User: The target is a bacterial HTH arsR-type domain-containing protein: MTDEIKRGNAEGQFEKEQHLDEETLFVVSQTFKALSDPTRIRILNLLCTDEHSVNDIAEILDLSQSTVSHQLRFLKNLRLVKFRREGTTLYYSKDDDHIMNLLKQAIEHATHN
The starting antibody Fv, numbered sequentially along each chain, is: VH: EVQLVESGGGLVKPGGSLKLSCAASGFTSDYYLISWVRQTPEKRLEWVATILSDTGKTYYPDSVKGRFTISRDNAKNSLYLQMSSLRSEDTAMYYCARADYGSRHSSIFEYWGQGTSVTVSS VL: EIVLTQSPALMAASPGEKVTITCSVSLSVDSSYLFWYQQKSETSPKPWIYGASNLASGVPVRFSGSGSGTSYSLTISSMEAEDAATYYCQQRNNARFTFGGGTKLEIK

Modelled complex:
């Protein structure tokens, strides 16, 4: 009784409010590494408002298509972005609103007076 | 509804200068580019300048680099093409054209003006 | 510079005939940035096909586009009189653009 109340969930899956297992720590760490790179920040910020192709992103941000493709693959593996196919074109968009909200807060903090 | 209206075309002697204007209205996107595209008397379409909406970065083909300058006046919703050192091969109908980024806009030149005619002749 | 070569430069087709226009590109390009425009006399070009194969708004379903890399085509499954026009392919790479020389399509 007392231990169950203190822990919330004996199995630990959805009740991890006070405990971070190794998998969660790794994912959180990799997420912050993704957010620490200026190029990835610019890509994620752009994808907050609309879907864009690799070529769109490269043009808007003045980056090579190969750089953008590499970064998008990395972000996709972290589930920060997703894509869909329309004809022969892949359109990338945000996958996770929580991380995008975190990014928005960090940007607001950096520009706050 | 996006509308583009070019003006400022005319007859000019070789070596002369001309400034074209493109009045733009009906914006629907935060990310786009606007380009000047010309059509020669032989009906060839040639790109001559681009400006990006967000960064303001400009691009030119080698054929006009150093002679043409695209610029933007956001307060007037207008674009300009300053042309100098004009040559007979610059004779064309000059269009401004807009492409919006994003999946909802296809990234094609969706919007074109009716064009303004430039003739470079002695 | 990326050069687009259209073939043929001029052709005519009878009503109902299948029409194919080709666009050969000197270097492999991203098909998502390969476009087609239709232009009729005395008017500006109109968007026709985007991303090599997607029809722009209002384009009849008898039109199709295909291709990848260095070879692209525009096809009309059954020619109609209103399809008589000049067609241009265009590529876009890093905010730089080149157009094909055009294909003038006439009705017989």
């Amino acid at each position: 009784m007392t231990d169950e109340i203190k822990r919330g969930n004996a199995e630990g899956q959805f009740e991890k409010e006070q405990h971070l297992d190794e998998e969660t720590l790794f994912v959180v760490s990799q997420t912050f590494k993704a957010l620490s790179d200026p190029t990835r920040i610019r890509i994620l910020n752009l994808l907050c408002t609309d879907e864009h192709s690799v070529n769109d992103i490269a043009e808007i941000l003045d980056l090579s298509q190969s750089t953008v493709s590499h970064q998008l693959r990395f972000l996709k593996n972290l589930r920060l972005v997703k894509f869909r196919r329309e004809g022969t074109t892949l359109y990338y968009s945000k996958d996770d609103d929580h991380i995008m909200n975190l990014l928005k807060q960090a940007i607001e903090h950096a520009t706050h007076n | 509804e996006v509308q583009l209206v070019e003006s400022g075309g005319g007859l000019v002697k070789p070596g002369g200068s001309l400034k074209l204007s493109c009045a733009a209205s009906g914006f629907t996107s935060d990310y786009y580019l606007i380009s000047w595209v010309r059509q020669t008397p032989e009906k060839r379409l040639e790109w001559v300048a681009t400006i990006l909406s967000d960064t303001g970065k400009t691009y030119y083909p080698d054929s006009v680099k150093g002679r043409f300058t695209i610029s933007r006046d956001n307060a007037k919703n207008s674009l300009y093409l300053q042309m100098s050192s004009l040559r007979s091969e610059d004779t064309a109908m000059y269009y401004c054209a807009r492409a919006d980024y994003g999946s909802r806009h296809s990234s094609i030149f969706e919007y074109w003006g009716q064009g303004t005619s430039v003739t470079v002749s002695s | 510079e990326i050069v687009l070569t259209q073939s043929p430069a001029l052709m005519a087709a009878s009503p109902g005939e299948k029409v194919t226009i080709t666009c050969s590109v000197s270097l492999s390009v991203d098909s998502s940035y390969l476009f087609w425009y239709q232009q009729k006399s005395e008017t500006s070009p109109k968007p026709w096909i985007y991303g090599a194969s997607n029809l722009a708004s209002g384009v009849p379903v008898r039109f199709s586009g295909s291709g990848s890399g260095t070879s692209y085509s525009l096809t009309i499954s059954s020619m109609e009189a209103e399809d008589a026009a000049t067609y241009y392919c265009q590529q876009r790479n890093n905010a730089r653009f080149t157009f094909g020389g055009g294909t003038k399509l006439e009705i017989k």

Reply: All structures and binding changes here are computed predictions rather than experimental observations.

User: The first round is L:A95L, in CDR-L3, where the alanine's backbone hydrogen-bonds to target E59. What happens?

Reply: The variant is predicted to bind more weakly, so the starting design remains the current lead. No reliable pose emerges, which leaves the cause unclear.

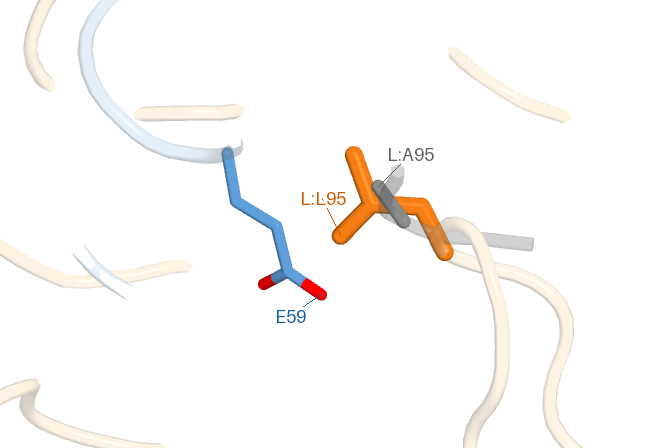
L:A95L beside target E59, with the old side chain gray, the new one orange and target residues blue. In every panel, a dashed line is a polar contact in that particular model; a bond that most other predictions lack is treated as absent in the text.

User: What about H:L52F+H:G102M? H:L52 in CDR-H2 grazes target E59, and H:G102 in CDR-H3 makes a backbone hydrogen bond to target D56.

Reply: Predicted affinity is far lower, and the pair is dropped. The model cannot place this antibody with confidence. Both substitutions add bulk, so crowding is plausible, but neither can be singled out.

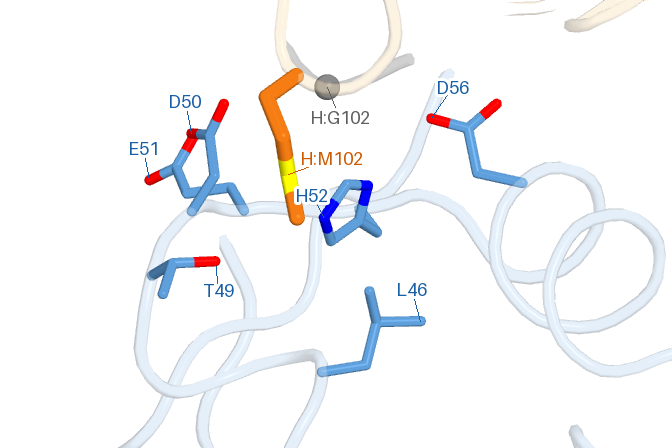
H:G102M laid onto the earlier design's pose, near target D50, E51, H52 and D56.

User: Next is L:Y33R, in CDR-L1. The tyrosine rests against target N55 and E59 and hydrogen-bonds to both the backbone and side chain of D56.

Reply: This design is predicted to bind more tightly and becomes the current lead. The arginine forms salt bridges with target D56 and E59, two acids about a turn apart on one helix. Pairing a positive charge with them probably outweighs the loss of the tyrosine's contacts and of the H:G102 bond to D56, which also disappears.

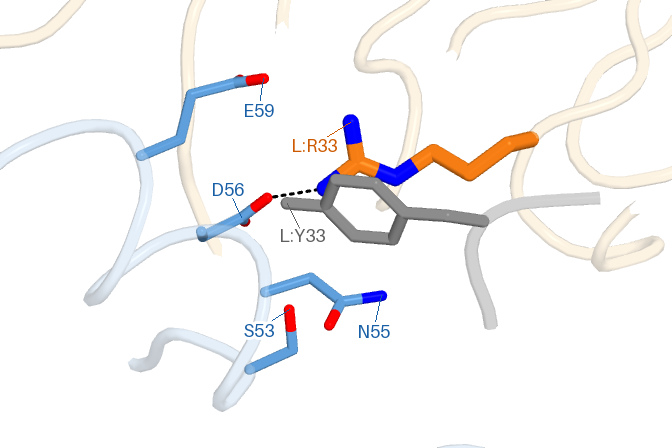
L:Y33R with target S53, N55, D56 and E59.

User: How does H:S107F+L:D30T fare? In the current lead, H:S107 in CDR-H3 only brushes target D56, and L:D30 in CDR-L1 only brushes N55.

Reply: It is predicted to bind much more weakly and is set aside. There is no dependable pose to inspect. A phenyl ring may fit poorly beside the acidic D56, but that is conjecture, and the threonine could contribute too.

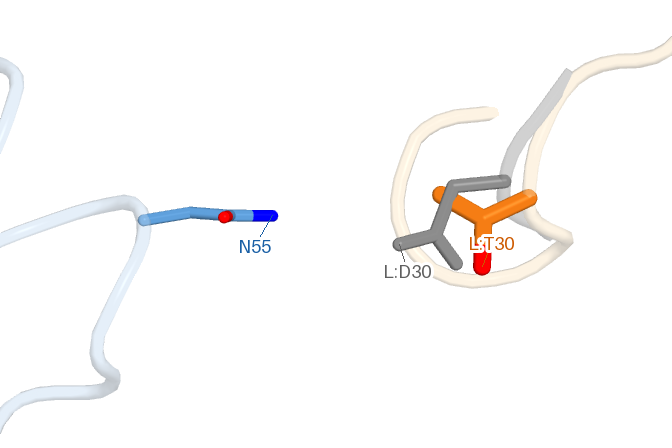
L:D30T laid onto the earlier design's pose, beside target N55.

User: And H:D54Y+H:S106R? H:D54 in CDR-H2 has glancing contact with target R42, I60 and L61, while H:S106 in CDR-H3 has no stable contact.

Reply: Predicted affinity is much higher, making this the current lead. H:Y54 settles against target I60 and L61, hydrophobic residues that should suit a ring better than a carboxylate. H:R106 makes a salt bridge with target E86, on a strand, although it also lies near the like-charged R84. The H:G102 bond to D56 returns. Either substitution could account for the gain, or both.

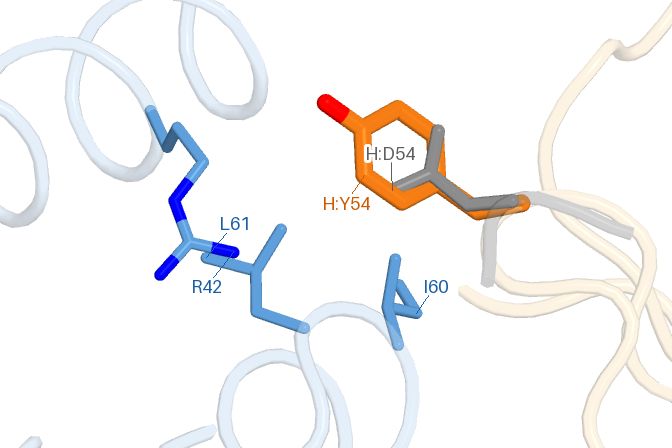
H:D54Y with target R42, I60 and L61.

User: What does H:G102K do, given the glycine's backbone bond to target D56?

Reply: The antibody is predicted to bind far more weakly, so the glycine stays. The lysine just skims target D50, the D56 bond is gone, and neighboring H:S103 loses its backbone-to-backbone bond with target E51. H:R106 also leaves R84. Despite the nearby acids, a long positive side chain seems to disrupt the close approach of the loop.

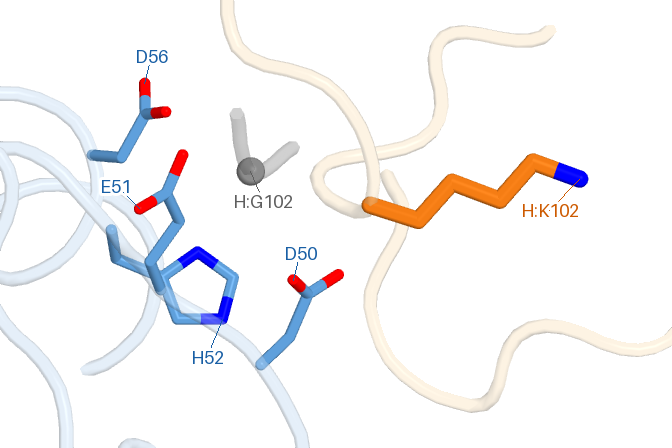
H:G102K with target D50, E51, H52 and D56.

User: In CDR-H1, H:Y31 lies against target L46 and I60. What comes of H:Y31W?

Reply: Predicted affinity is about the same, and the current lead is kept. Tryptophan covers the same two residues, so its larger ring appears to find nothing extra.

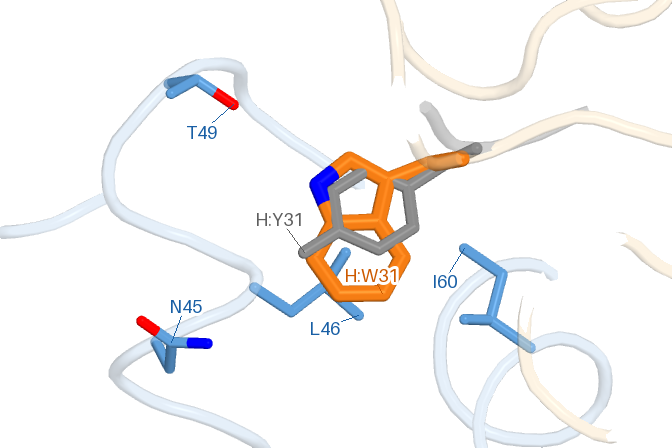
H:Y31W with target N45, L46, T49 and I60.

User: L:D30 now hydrogen-bonds to target N55. What about L:D30E?

Reply: Predicted binding hardly changes, so the aspartate remains. Glutamate makes the same bond, suggesting that either length of acid will serve. Elsewhere, H:R104 gains a salt bridge with target D50 and a bond to the T49 backbone, with no evident net benefit.

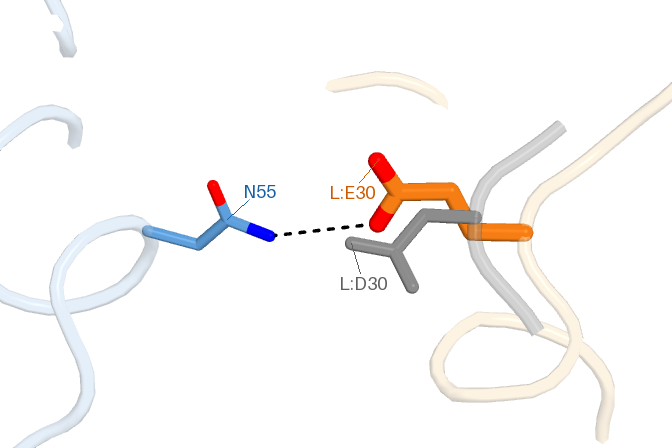
L:D30E beside target N55.

User: The next round is H:Y31D, again replacing the ring that meets target L46 and I60.

Reply: Predicted affinity stays level, and the substitution is not carried forward. Aspartate only just reaches those two residues. Since neither enlarging nor removing the ring matters much, this contact probably contributes little.

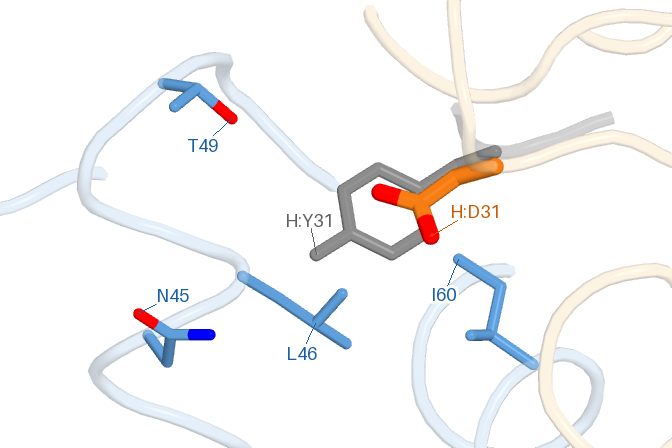
H:Y31D with target N45, L46, T49 and I60.

User: What about L:R33F? In the current lead, the arginine leans on target N55 and forms a salt bridge with D56.

Reply: The variant is predicted to bind about as tightly, and the arginine is retained. Phenylalanine keeps the N55 contact but cannot make the salt bridge. So the charge does not look essential in this background, and the contacts do not explain why losing it costs so little.

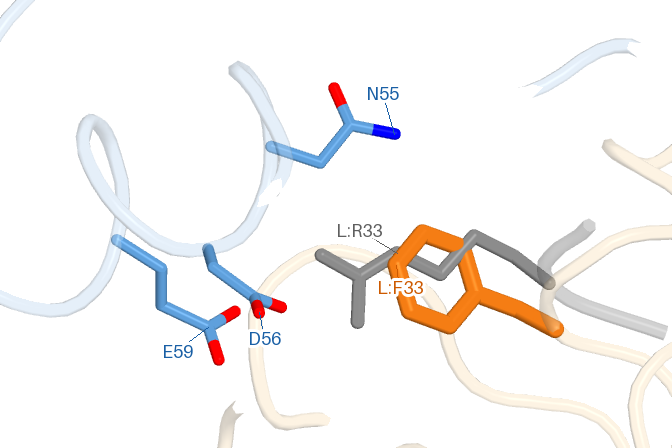
L:R33F with target N55, D56 and E59.

User: How about H:G102I, at the glycine whose backbone bonds to target D56?

Reply: Predicted affinity is far lower, and it is discarded. No trustworthy pose results. Isoleucine branches right next to the backbone, so it may lack room here or restrict a loop shape that glycine allows.

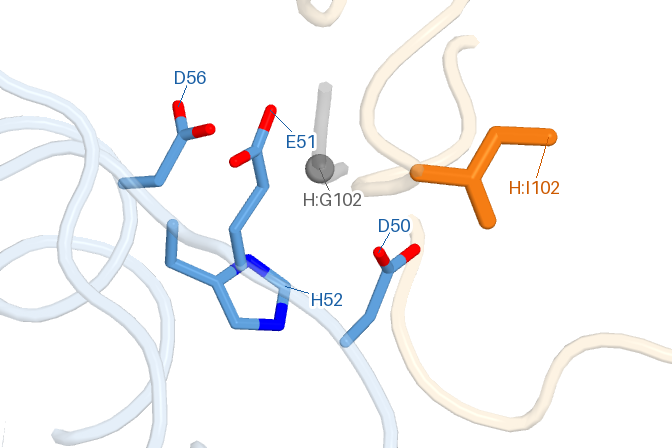
H:G102I with target D50, E51, H52 and D56.

User: Now L:A95L comes up on the current lead, where the alanine both touches target E59 and bonds to it through the backbone.

Reply: This time it is predicted to bind more tightly, and it becomes the current lead. Leucine stays against E59 without the backbone bond. Meanwhile, H:S103 gains a hydrogen bond to target D50, and H:R104 a salt bridge with it. These may help, though that bridge also appeared with L:D30E and brought no gain. The reversal from the first round suggests that the effect depends on the substitutions adopted since.

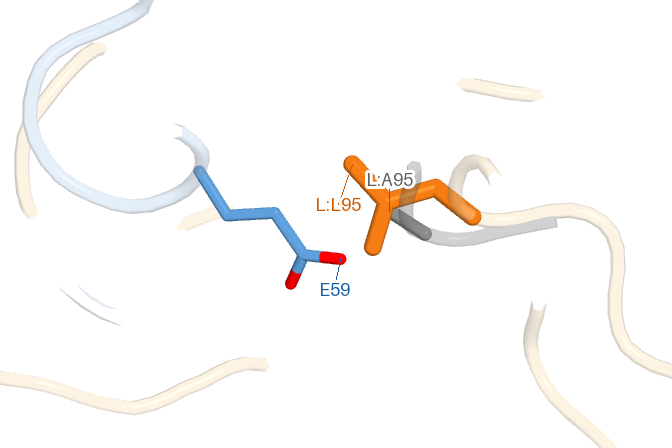
L:A95L beside target E59.

User: L:F97 in CDR-L3 has no lasting contact with the target. What happens with L:F97M?

Reply: There is essentially no change in predicted affinity, so the current lead stands. Methionine makes no steady contact either, and the exchange of hydrophobic side chains seems tolerated.

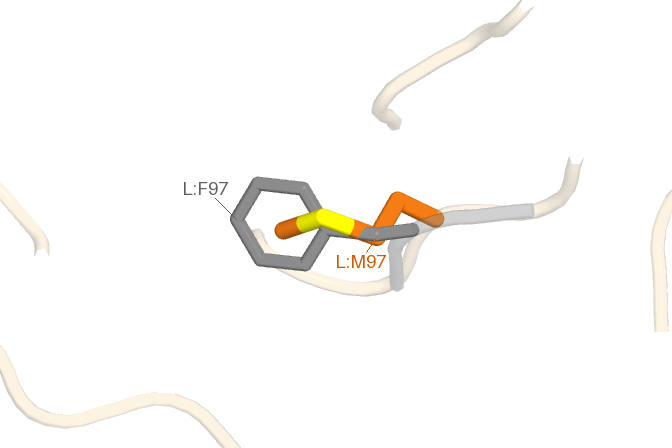
L:F97M, with no target residue close enough to draw.

User: And H:L52I, where the leucine grazes target E59?

Reply: It is predicted to bind much as before and is not adopted. Isoleucine lightly touches target E59 and I60, and H:T55 comes against L61. These additions are apparently too marginal to matter.

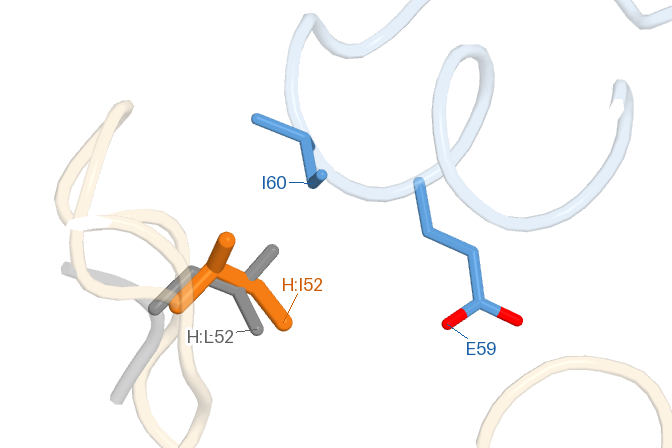
H:L52I with target E59 and I60.

User: What of L:S31T, in CDR-L1? The serine has no consistent target contact.

Reply: Predicted affinity is effectively unchanged, and the serine stays. Threonine also remains clear of the target, so its extra methyl probably has nothing to engage.

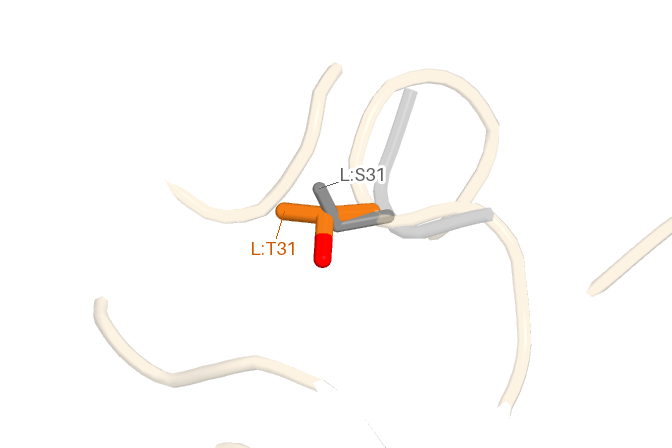
L:S31T, with no target residue near enough to show.

User: The backbone of H:G102 now bonds to both target H52 and D56. What does H:G102S do?

Reply: The design is predicted to bind more weakly, so the current lead holds. Serine loses both bonds and only brushes target D50 and H52. H:S103 also loses its bonds to target E51 and its contact with Y91. The penalty is milder than with lysine or isoleucine, but even a small side chain seems to unsettle this stretch.

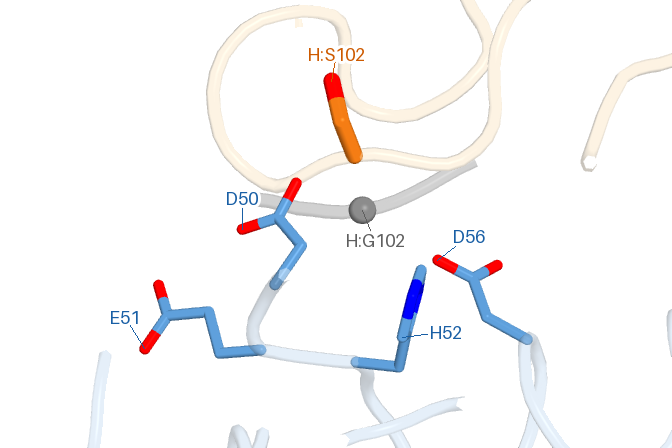
H:G102S with target D50, E51, H52 and D56.

User: What about H:Y101H+L:R33Y? H:Y101 in CDR-H3 lies across target D56, E59 and I60 and hydrogen-bonds to E59. L:R33 touches N55 and has salt bridges with D56 and E59.

Reply: Predicted affinity is much lower, and the pair is not kept. Histidine retains the E59 bond and contact with D56 and I60, but no longer packs against E59. L:Y33 still touches N55, with a hydrogen bond to D56 replacing both salt bridges. H:S103 loses its bond to target D50, and H:R106 its contact with Y91. Loosening two grips on the same helix may be the cause. Tyrosine at L:33 already fared worse than arginine in the starting design, but each substitution's share here is unknown.

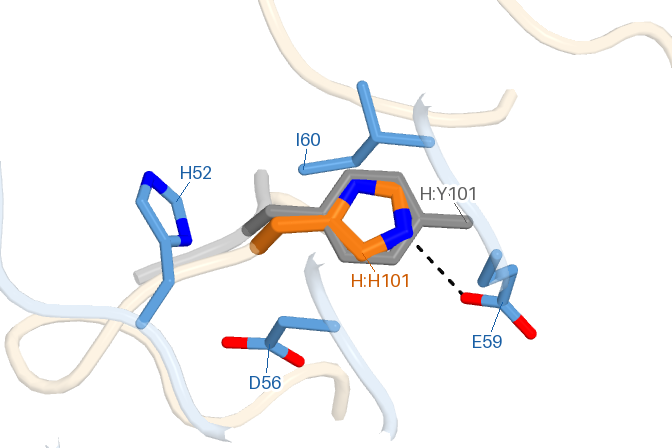
H:Y101H with target H52, D56, E59 and I60.

User: Which design is best overall?

Reply: The current lead, carrying H:D54Y+H:S106R+L:Y33R+L:A95L, has a confidently modelled interface and is predicted to bind far more tightly than the start: VH: EVQLVESGGGLVKPGGSLKLSCAASGFTSDYYLISWVRQTPEKRLEWVATILSYTGKTYYPDSVKGRFTISRDNAKNSLYLQMSSLRSEDTAMYYCARADYGSRHRSIFEYWGQGTSVTVSS VL: EIVLTQSPALMAASPGEKVTITCSVSLSVDSSRLFWYQQKSETSPKPWIYGASNLASGVPVRFSGSGSGTSYSLTISSMEAEDAATYYCQQRNNLRFTFGGGTKLEIK

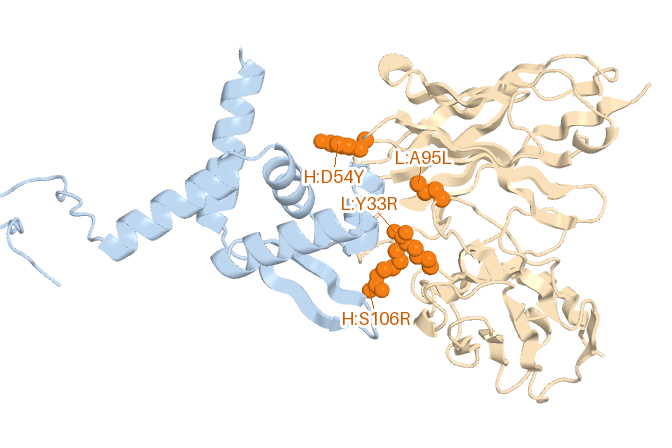
The final complex, with the target pale blue, the binder pale orange and the side chains that differ from the start as orange spheres.

User: So what does this target want from a binder?

Reply: The predictions favor a close fit to the helix bearing target N55, D56, E59 and I60, and to the loop from D50 to H52. CDR-H3 spans both, with tyrosine at H:101, glycine at H:102 for close backbone bonding, and serine at H:103 bonding to D50 and E51.

Around that core, they favor a ring at H:54 against target I60 and L61 together with arginine at H:106 facing E86, a pair only tested jointly. Arginine at L:33 meets D56 and E59 and does better than tyrosine, although phenylalanine matched it in one background. Leucine at L:95 helps only with the other substitutions in place. H:K57, H:R104 and L:R92 pair with target D62, D50 and E59 respectively, but were never varied. H:31 accepts a ring or an acid, and conservative swaps at H:52, L:30, L:31 and L:97 make little difference.

Above all, the predictions argue against a side chain at H:102, even a positive one on this acidic surface. They also disfavor H:S107F+L:D30T and H:Y101H+L:R33Y.